Shaping a nanobody against the baseplate plug gp18 domain

A glutamate sits one position from the end of the target chain, offering a charged side chain beside a patch of hydrophobic strand residues. The target is a cyanophage baseplate Pam3 plug gp18 domain-containing protein from Enterobacterales, and the binder is a nanobody. Every structure here is a computed model, and every effect on binding is an estimate that no experiment has checked.

Target sequence: MTAIIPLEQQPNQSLTIRLDNARYEITLKTLTAELMAISIARDDVLLVQNQRAMPGLLLLPNHLASRYGNFMFVTTNDEYPYYTAFGVGHELHYIPASEL

Starting nanobody: EVQLVESGGGLVQAGGFLRLSCELRGSTYDDFPMAWFRQAPGKEREFVAGMRRNAIYAEFVKGRFTISRDNAKSTVYLQMSSLKPEDTAIYFCARALSLTITTEPSGYDYWGRGTQVTVSS

Backbone model:
Amino acid sequence: MTAIIPLEQQPNQSLTIRLDNARYEITLKTLTAELMAISIARDDVLLVQNQRAMPGLLLLPNHLASRYGNFMFVTTNDEYPYYTAFGVGHELHYIPASEL
Amino acid sequence: EVQLVESGGGLVQAGGFLRLSCELRGSTYDDFPMAWFRQAPGKEREFVAGMRRNAIYAEFVKGRFTISRDNAKSTVYLQMSSLKPEDTAIYFCARALSLTITTEPSGYDYWGRGTQVTVSS
């Protein structure tokens, strides 16, 4: 099922969420006044670590996404995702493999 | 299984109009761009129009075609008017797995089988 990840308007955060029978840990950190980094682990296996948060691209390479879904930041004007706009124009989407 | 199914092609006289449809099946996620390309015999596939939130058109369109989408029907349309014999081609629908519209066919991950448009003089 497609989902919008419930991110808080906080400069550094971590959350755990179950998506399509997998447990994901998602970590966001502020790198600069305009840039964030994201880390994603699935079932305690780190898939991406401190990757620059970029809009409009699937975050996981195909071999790491495997049979599971993927993640993508969607922003209002294709600007870089930033915590002050989480929930109000900057979203992290989970897209199941069936939608891809 | 994600699929694109074009329809609406046919034979039309110069100056006429057609509406092409492209149905996205097997996915309800509608943030990815969709586009129309065309290919005349012996030529390379060329960009016609693409849409995500806004539309982008190839220069040769010159206001004659309009791309639109109906997310409730998972369908993208190409309204073609003032058709010319040069518009004769197979028209293909495409879907990208990124949020950027490109004019290059290599930027698209899914393609329909195409629908023939033939414009007679």
């Amino acid at each position: 099922m497609t989902a919008i990840i419930p991110l808080e308007q906080q400069p550094n955060q971590s959350l755990t969420i179950r998506l399509d029978n997998a447990r994901y840990e998602i970590t966001l950190k502020t790198l600069t006044a305009e840039l964030m980094a994201i880390s994603i682990a699935r079932d305690d296996v780190l898939l991406v670590q401190n990757q620059r948060a970029m809009p409009g691209l699937l975050l996981l390479p195909n071999h790491l996404a495997s049979r599971y879904g993927n993640f993508m930041f969607v922003t209002t004007n294709d600007e870089y995702p930033y915590y002050t706009a989480f929930g109000v124009g900057h979203e992290l989407h989970y897209i199941p493999a069936s939608e891809l | 299984e994600v699929q694109l199914v074009e329809s609406g092609g046919g034979l039309v006289q110069a100056g006429g109009f057609l509406r092409l449809s492209c149905e996205l099946r097997g996915s309800t996620y509608d943030d990815f761009p969709m586009a129309w390309f065309r290919q005349a015999p012996g030529k390379e596939r060329e960009f016609v129009a693409g849409m995500r939130r806004n539309a982008i058109y190839a220069e040769f369109v010159k206001g004659r075609f309009t791309i639109s989408r109906d997310n409730a029907k998972s369908t993208v349309y190409l309204q073609m008017s003032s058709l010319k014999p040069e518009d004769t081609a197979i028209y293909f629908c495409a879907r990208a797995l990124s949020l950027t519209i490109t004019t290059e066919p290599s930027g698209y991950d899914y393609w329909g089988r195409g629908t023939q448009v033939t414009v007679s003089s």

Numbering runs sequentially along each chain and follows no antibody scheme. In the starting model, the binder's first binding loop, CDR1, hydrogen-bonds to that glutamate, target Glu99, through Ser27 and the backbones of Thr28 and Tyr29. Binder Tyr29 and Phe32 both rest against target Met72 and Ile95. From CDR2, Arg52 pairs with target Asp78, and Arg53 bonds to the nearby backbone. From CDR3, Leu99 lies on target Gly56, Met72 and Val74, while Arg95 and Tyr110 bond to the backbone at the target's tail. Each round makes substitutions in the working design, the best so far, and is judged against it.

Round 1 combines G26V in CDR1 with S98N in CDR3, and predicted affinity decreases sharply. Binder Gly26 originally grazes target Ser98, and the binder's own Ser98 grazes target Gly56 and Leu57. The variant cannot be placed reliably on the target, a loss these faint contacts do not explain. The starting design stays.

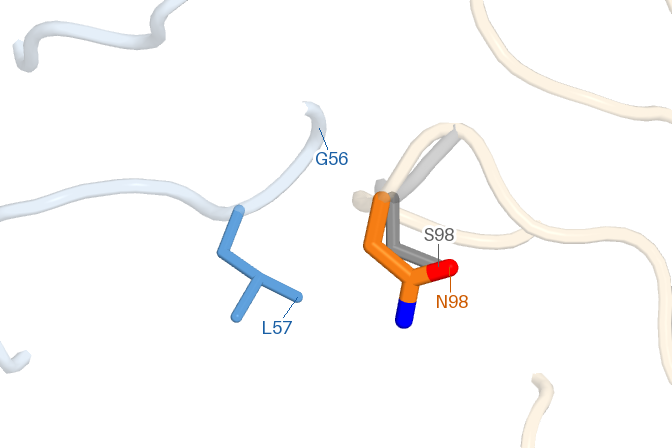
S98N near target Gly56 and Leu57, with the old side chain in gray, the new one in orange and target residues in blue. In every panel, a dashed line is a polar contact in that particular model; some don't hold up in repeat predictions, and the text doesn't count them.

Round 2 makes Y29L and R52Y, and the variant ranks far lower. Binder Tyr29 packs against target Thr2, Met72 and Ile95 and hydrogen-bonds to His93, while binder Arg52 forms a salt bridge with target Asp78. Leucine lacks the ring and hydroxyl, and tyrosine lacks the positive charge. No dependable pose emerges, and either substitution could be responsible.

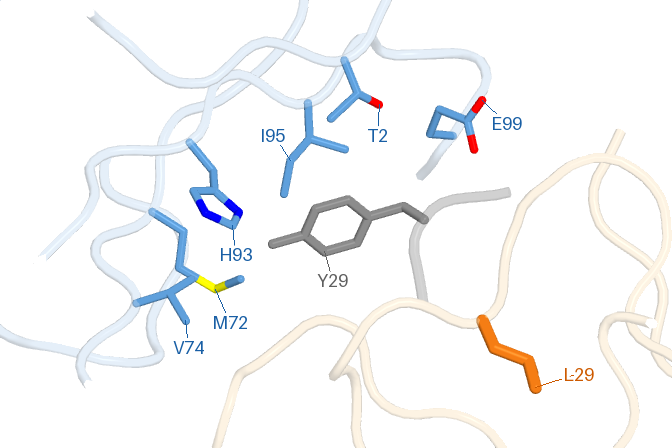
Y29L overlaid on the earlier pose, with target Thr2, Met72, Val74, His93, Ile95 and Glu99.

In round 3, S98Y and L99F put aromatic rings into CDR3, and the design is predicted to bind worse. Binder Tyr98 remains at the edge of the interface. Phe99 keeps leucine's backbone hydrogen bond to target Gly56 and its packing partners, and binder Arg53 even gains a salt bridge to target Asp78. The added bulk may fit less comfortably, but the contacts show no clear cause.

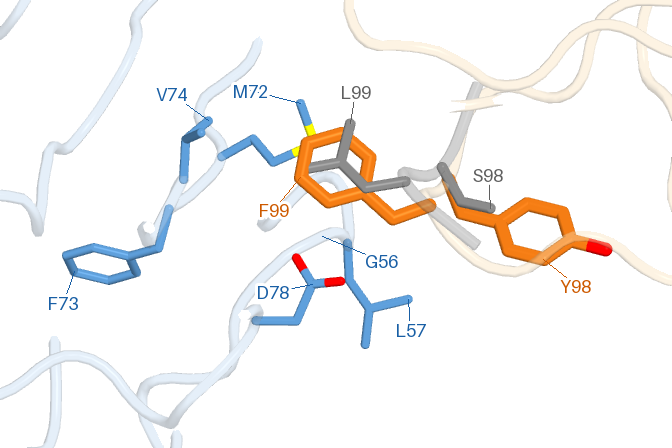
L99F and S98Y with target Gly56, Leu57, Met72, Phe73, Val74 and Asp78.

Round 4 introduces D30S in CDR1 and A58G in CDR2, and predicted affinity increases. Neither position holds a steady contact with the target, before or after. Removing a negative charge or freeing the backbone might help the loops settle, though the two effects cannot be separated. Both substitutions enter the working design.

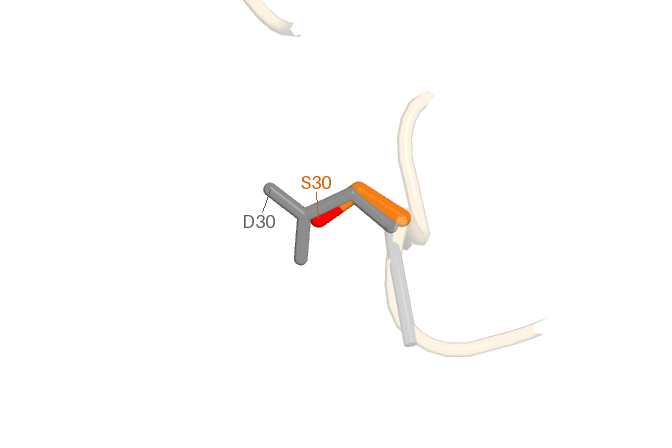
D30S, with no target residue close enough to be drawn.

Round 5 tries D31L in CDR1, which underperforms in silico. Binder Asp31 only brushes target Val74 and His93, whereas leucine packs against Val74. A new hydrophobic contact is therefore no guarantee of improvement, and this rim position may be better served by a polar or acidic group. Aspartate stays.

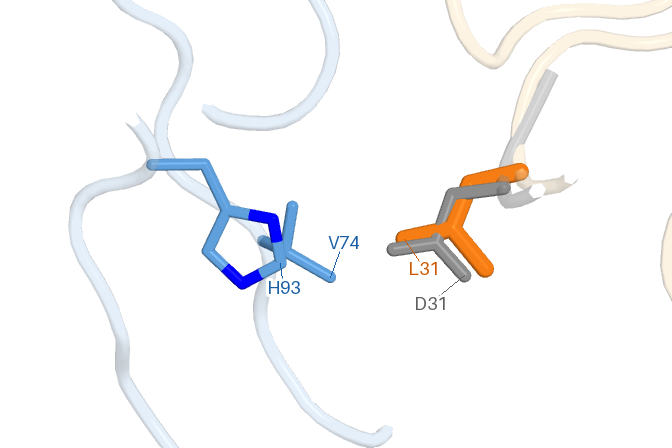
D31L beside target Val74 and His93.

With Y29H in round 6, the design ranks much lower. The nanobody adopts a different pose, in which His29 lies against target Glu8 and Leu15 and hydrogen-bonds to Gln13. None of tyrosine's partners is retained. The smaller, more polar ring probably cannot hold the hydrophobic surface at target Met72 and Ile95.

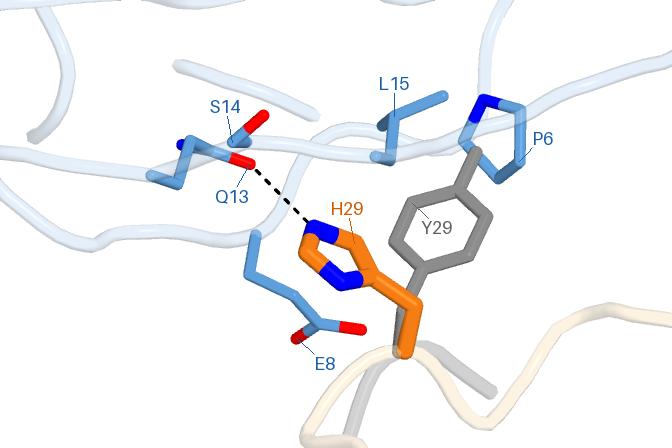
Y29H with the old binder overlaid on the new pose, near target Pro6, Glu8, Gln13, Ser14 and Leu15.

Round 7 tests R52Y by itself, and predicted affinity falls steeply. Neutral tyrosine cannot replace the salt bridge to target Asp78, and the model finds no convincing placement. This suggests that the charge pair helps anchor CDR2. It also means that round 2 says little about Y29L, since R52Y alone is enough for a large loss.

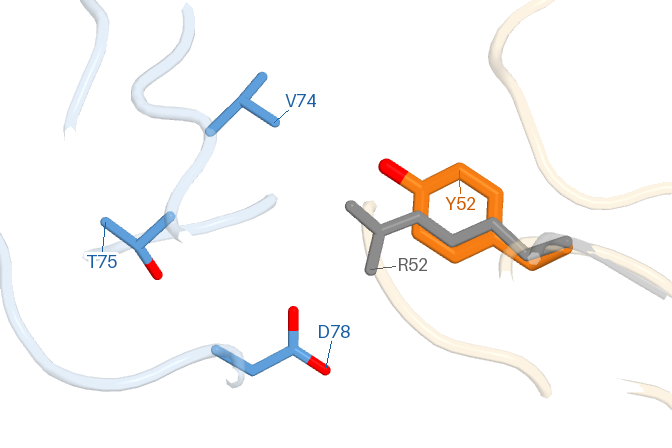
R52Y overlaid on the earlier pose, with target Val74, Thr75 and Asp78.

Round 8 pairs G26K with L97T in CDR3, and the result ranks lower. Both positions remain marginal, with binder Lys26 near target Ser98 and binder Thr97 near target Leu58 and Leu100. The changes appear around target Glu99. Binder Val2 gains packing there and Arg95 gains a salt bridge, but Ser27 loses its packing and its bond to the glutamate's backbone. That exchange may be unfavorable overall.

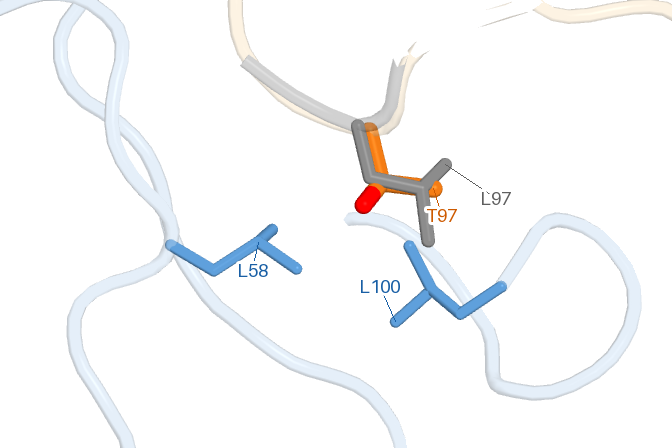
L97T beside target Leu58 and Leu100.

In round 9, the variant carrying Y29F and R53G is predicted to bind far worse. Phenylalanine keeps the ring but has no hydroxyl to offer target His93. Glycine removes the side chain that hydrogen-bonds to the backbone of target Thr75 and Thr76. The pose becomes uncertain, and the loss cannot be assigned to one substitution.

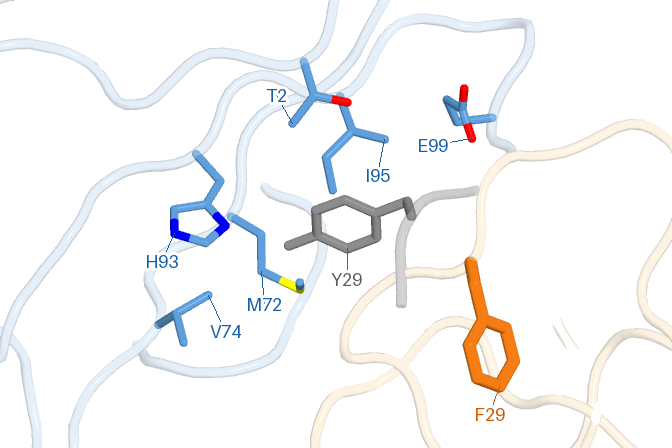
Y29F overlaid on the earlier pose, with target Thr2, Met72, Val74, His93, Ile95 and Glu99.

Round 10 makes Y29K alone, and it underperforms badly in silico. Although target Glu99 is close enough to make a positive charge look attractive, no reliable complex forms. As with histidine, the likely problem is the loss of tyrosine's broad ring, which covers target Met72 and Ile95 while presenting a hydroxyl to His93.

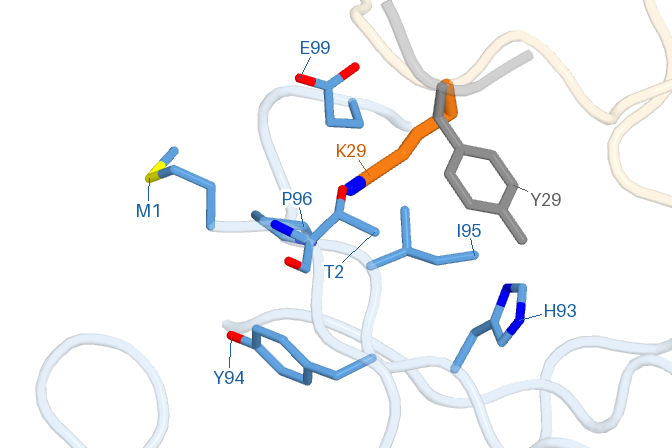
Y29K overlaid on the earlier pose, with target Met1, Thr2, His93, Tyr94, Ile95, Pro96 and Glu99.

Round 11 brings L97I and L99F together, with a large decrease in predicted affinity. Binder Ile97 now packs against target Leu100, and binder Arg53 gains a salt bridge to target Asp78. However, Phe99 loses the backbone hydrogen bond to target Gly56 while keeping its packing partners. That bond survives with Phe99 in round 3, so the ring may displace CDR3 only in this sequence context.

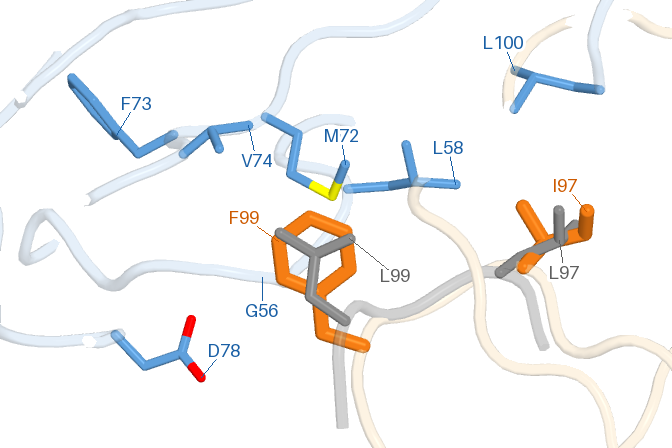
L99F and L97I with target Gly56, Leu58, Met72, Phe73, Val74, Asp78 and Leu100.

Round 12 makes S98Q, and the design ranks higher. Like serine, glutamine only skims target Gly56 and Leu57. The gain belongs to this substitution, although no new contact accounts for it. Gln98 joins Ser30 and Gly58 in the working design.

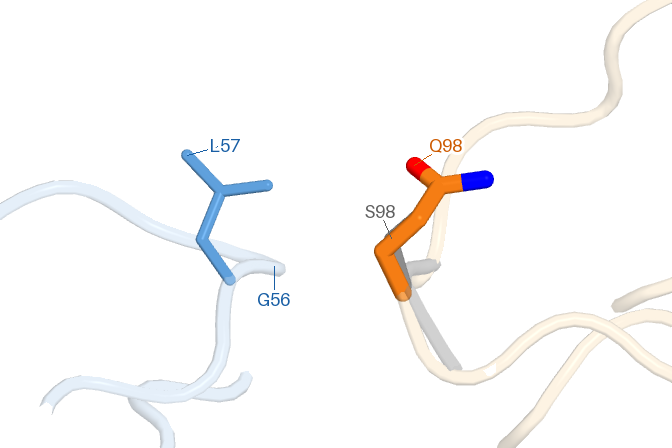
S98Q beside target Gly56 and Leu57.

Round 13 applies R53K and Q98R, and predicted affinity decreases. Binder Arg98 gains packing against target Leu57. Binder Lys53 keeps the hydrogen bond to the backbone of target Thr76 but loses the one to Thr75. Arginine's broad guanidinium group can span neighboring carbonyls more readily than lysine's amine, which may explain the result, though Q98R could also contribute.

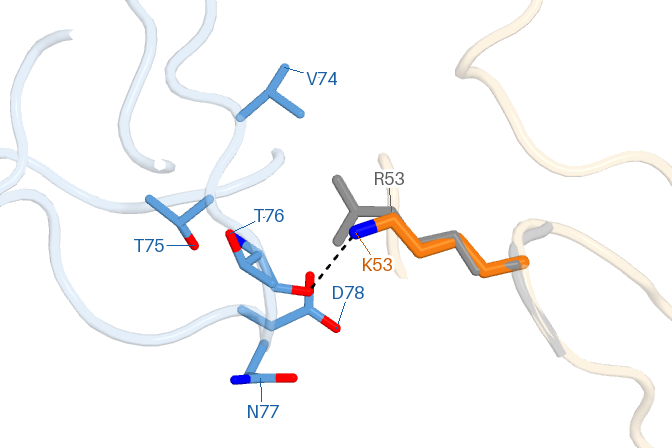
R53K with target Val74, Thr75, Thr76, Asn77 and Asp78.

F32Y and L97M follow in round 14, and the variant ranks far lower. Binder Phe32 sits among target Met72, Ile95 and Leu100, while Leu97 makes only glancing contact. After the change, the model cannot settle on a pose. Forcing a hydroxyl into that hydrophobic cluster is a plausible cause, but the methionine is not ruled out.

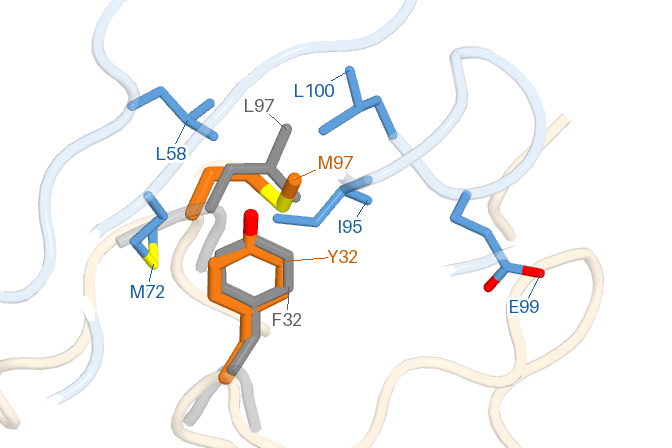
F32Y and L97M with target Leu58, Met72, Ile95, Glu99 and Leu100.

Round 15 combines G26R with L99A and is predicted to bind worse. Binder Arg26 does no more than graze target Ser98. Ala99 preserves the backbone bond and packing with target Gly56, but its methyl group no longer reaches Met72 or Val74. The lost hydrophobic coverage is the likelier cost, although the pair does not isolate it.

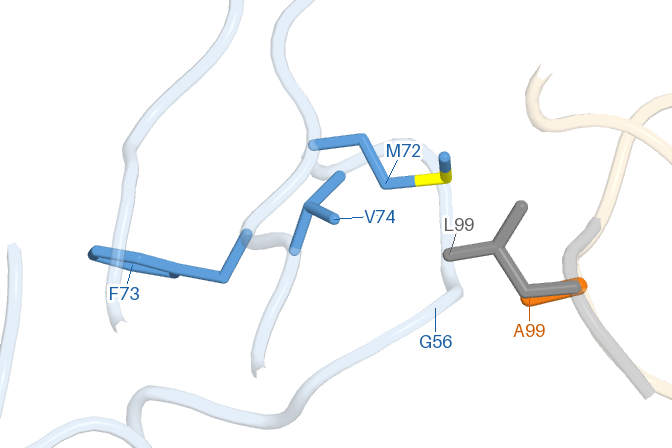
L99A with target Gly56, Met72, Phe73 and Val74.

Round 16 restores two starting residues through G58A and Q98S, and the variant underperforms in silico. Binder position 58 still has no steady contact, and position 98 still skims target Gly56 and Leu57. The result agrees with glutamine's advantage in round 12 but leaves the separate value of Gly58 unresolved. The working design keeps both Gly58 and Gln98.

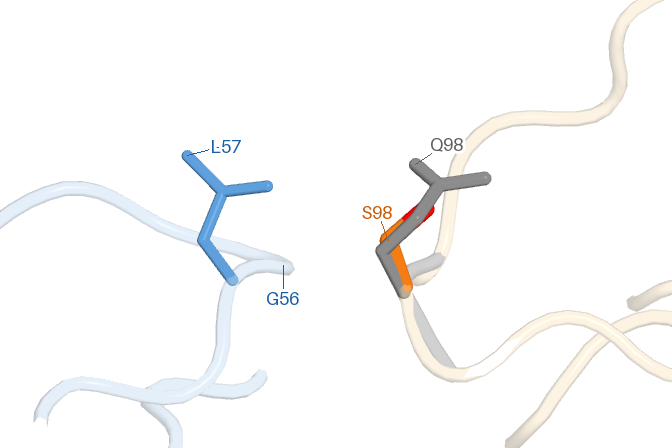
Q98S beside target Gly56 and Leu57.

Round 18 is not the only kind of comparison to alter both CDR1 and CDR3: round 17 does so with Y29G and L99T, and predicted affinity drops steeply. Glycine removes the whole side chain that lies against target Thr2, Met72, His93 and Ile95. Threonine puts a shorter, polar group where leucine covers target Met72 and Val74. No trustworthy pose remains, plausibly because both loops lose hydrophobic packing at once.

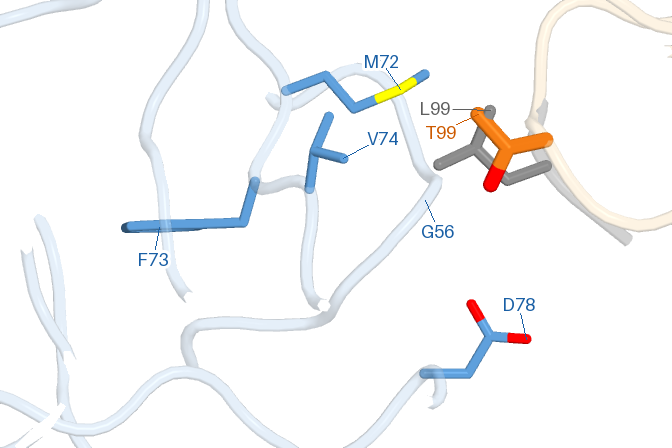
L99T with target Gly56, Met72, Phe73, Val74 and Asp78.

In round 18, D31E and Y110W give a design that is predicted to bind better. Binder Glu31 keeps the negative charge and the light contact with target Val74 and His93. Trp110, like tyrosine, packs against target Leu100 and hydrogen-bonds to its backbone. The larger indole ring may cover that leucine more fully, but the contacts at both positions are unchanged and neither substitution can take sole credit. Both are carried forward.

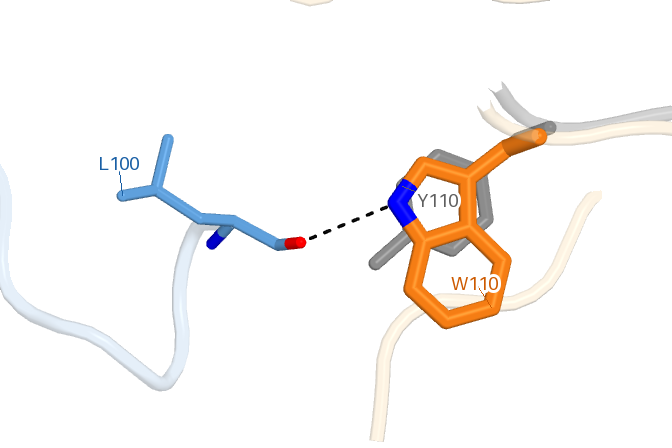
Y110W beside target Leu100.

Round 19 makes R95Y in CDR3, which ranks much lower. Binder Arg95 hydrogen-bonds to the backbone of target Glu99, and with tyrosine there the nanobody has no reliable placement. A rigid, neutral ring probably cannot reproduce arginine's reach or its attraction to the acidic end of the target chain.

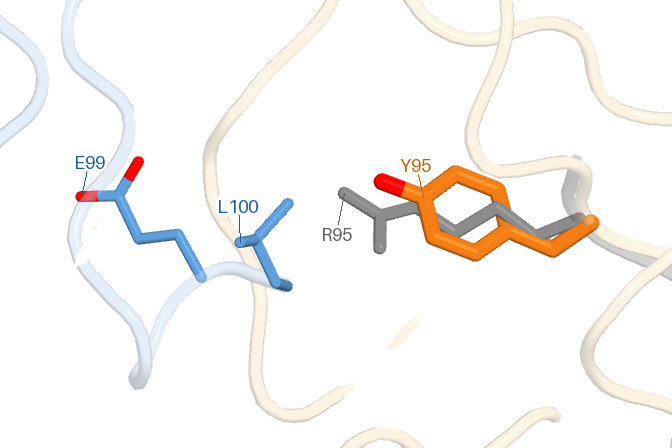
R95Y with target Glu99 and Leu100.

The best design overall is the one from round 18, carrying D30S, D31E, A58G, S98Q and Y110W. It ranks far higher than the start, and its interface is predicted with confidence.

Final nanobody: EVQLVESGGGLVQAGGFLRLSCELRGSTYSEFPMAWFRQAPGKEREFVAGMRRNAIYGEFVKGRFTISRDNAKSTVYLQMSSLKPEDTAIYFCARALQLTITTEPSGYDWWGRGTQVTVSS

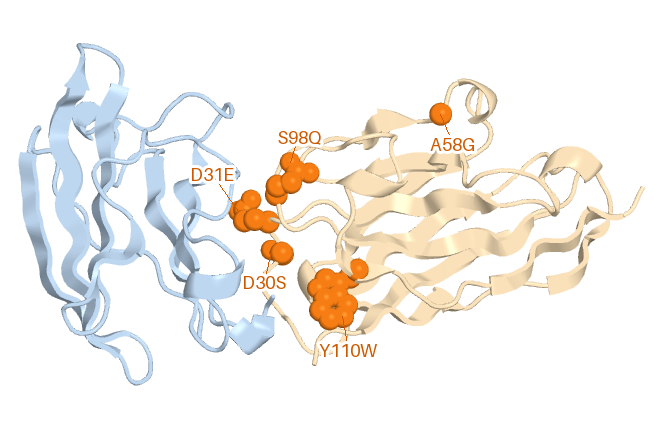
The whole final complex, with the target in pale blue, the binder in pale orange and side chains that differ from the start as orange spheres.

The predictions favor a binder that covers the hydrophobic surface at target Met72, Val74, Ile95 and Leu100 while surrounding target Glu99 with hydrogen bonds. The firmest evidence, from single substitutions, supports tyrosine at binder position 29, arginine at 52 facing target Asp78, and arginine at 95 facing the target's tail. Paired substitutions suggest keeping Phe32 and Leu99 for hydrophobic packing and Arg53 for bonding to the target backbone. Binder position 110 suits an aromatic side chain that can donate a hydrogen bond, with tryptophan in the top-ranked design.

The predicted gains come with modest changes around that core: glutamine at binder position 98, serine at 30 together with glycine at 58, and glutamate at 31 together with Trp110. The models disfavor replacing Tyr29 or the interface arginines, placing leucine at 31, and every tested combination that alters Gly26, Phe32, Leu97 or Leu99. Added contacts often accompany a lower rank, so the predictions favor preserving the existing packing and backbone hydrogen bonds over gaining new contacts at the rim.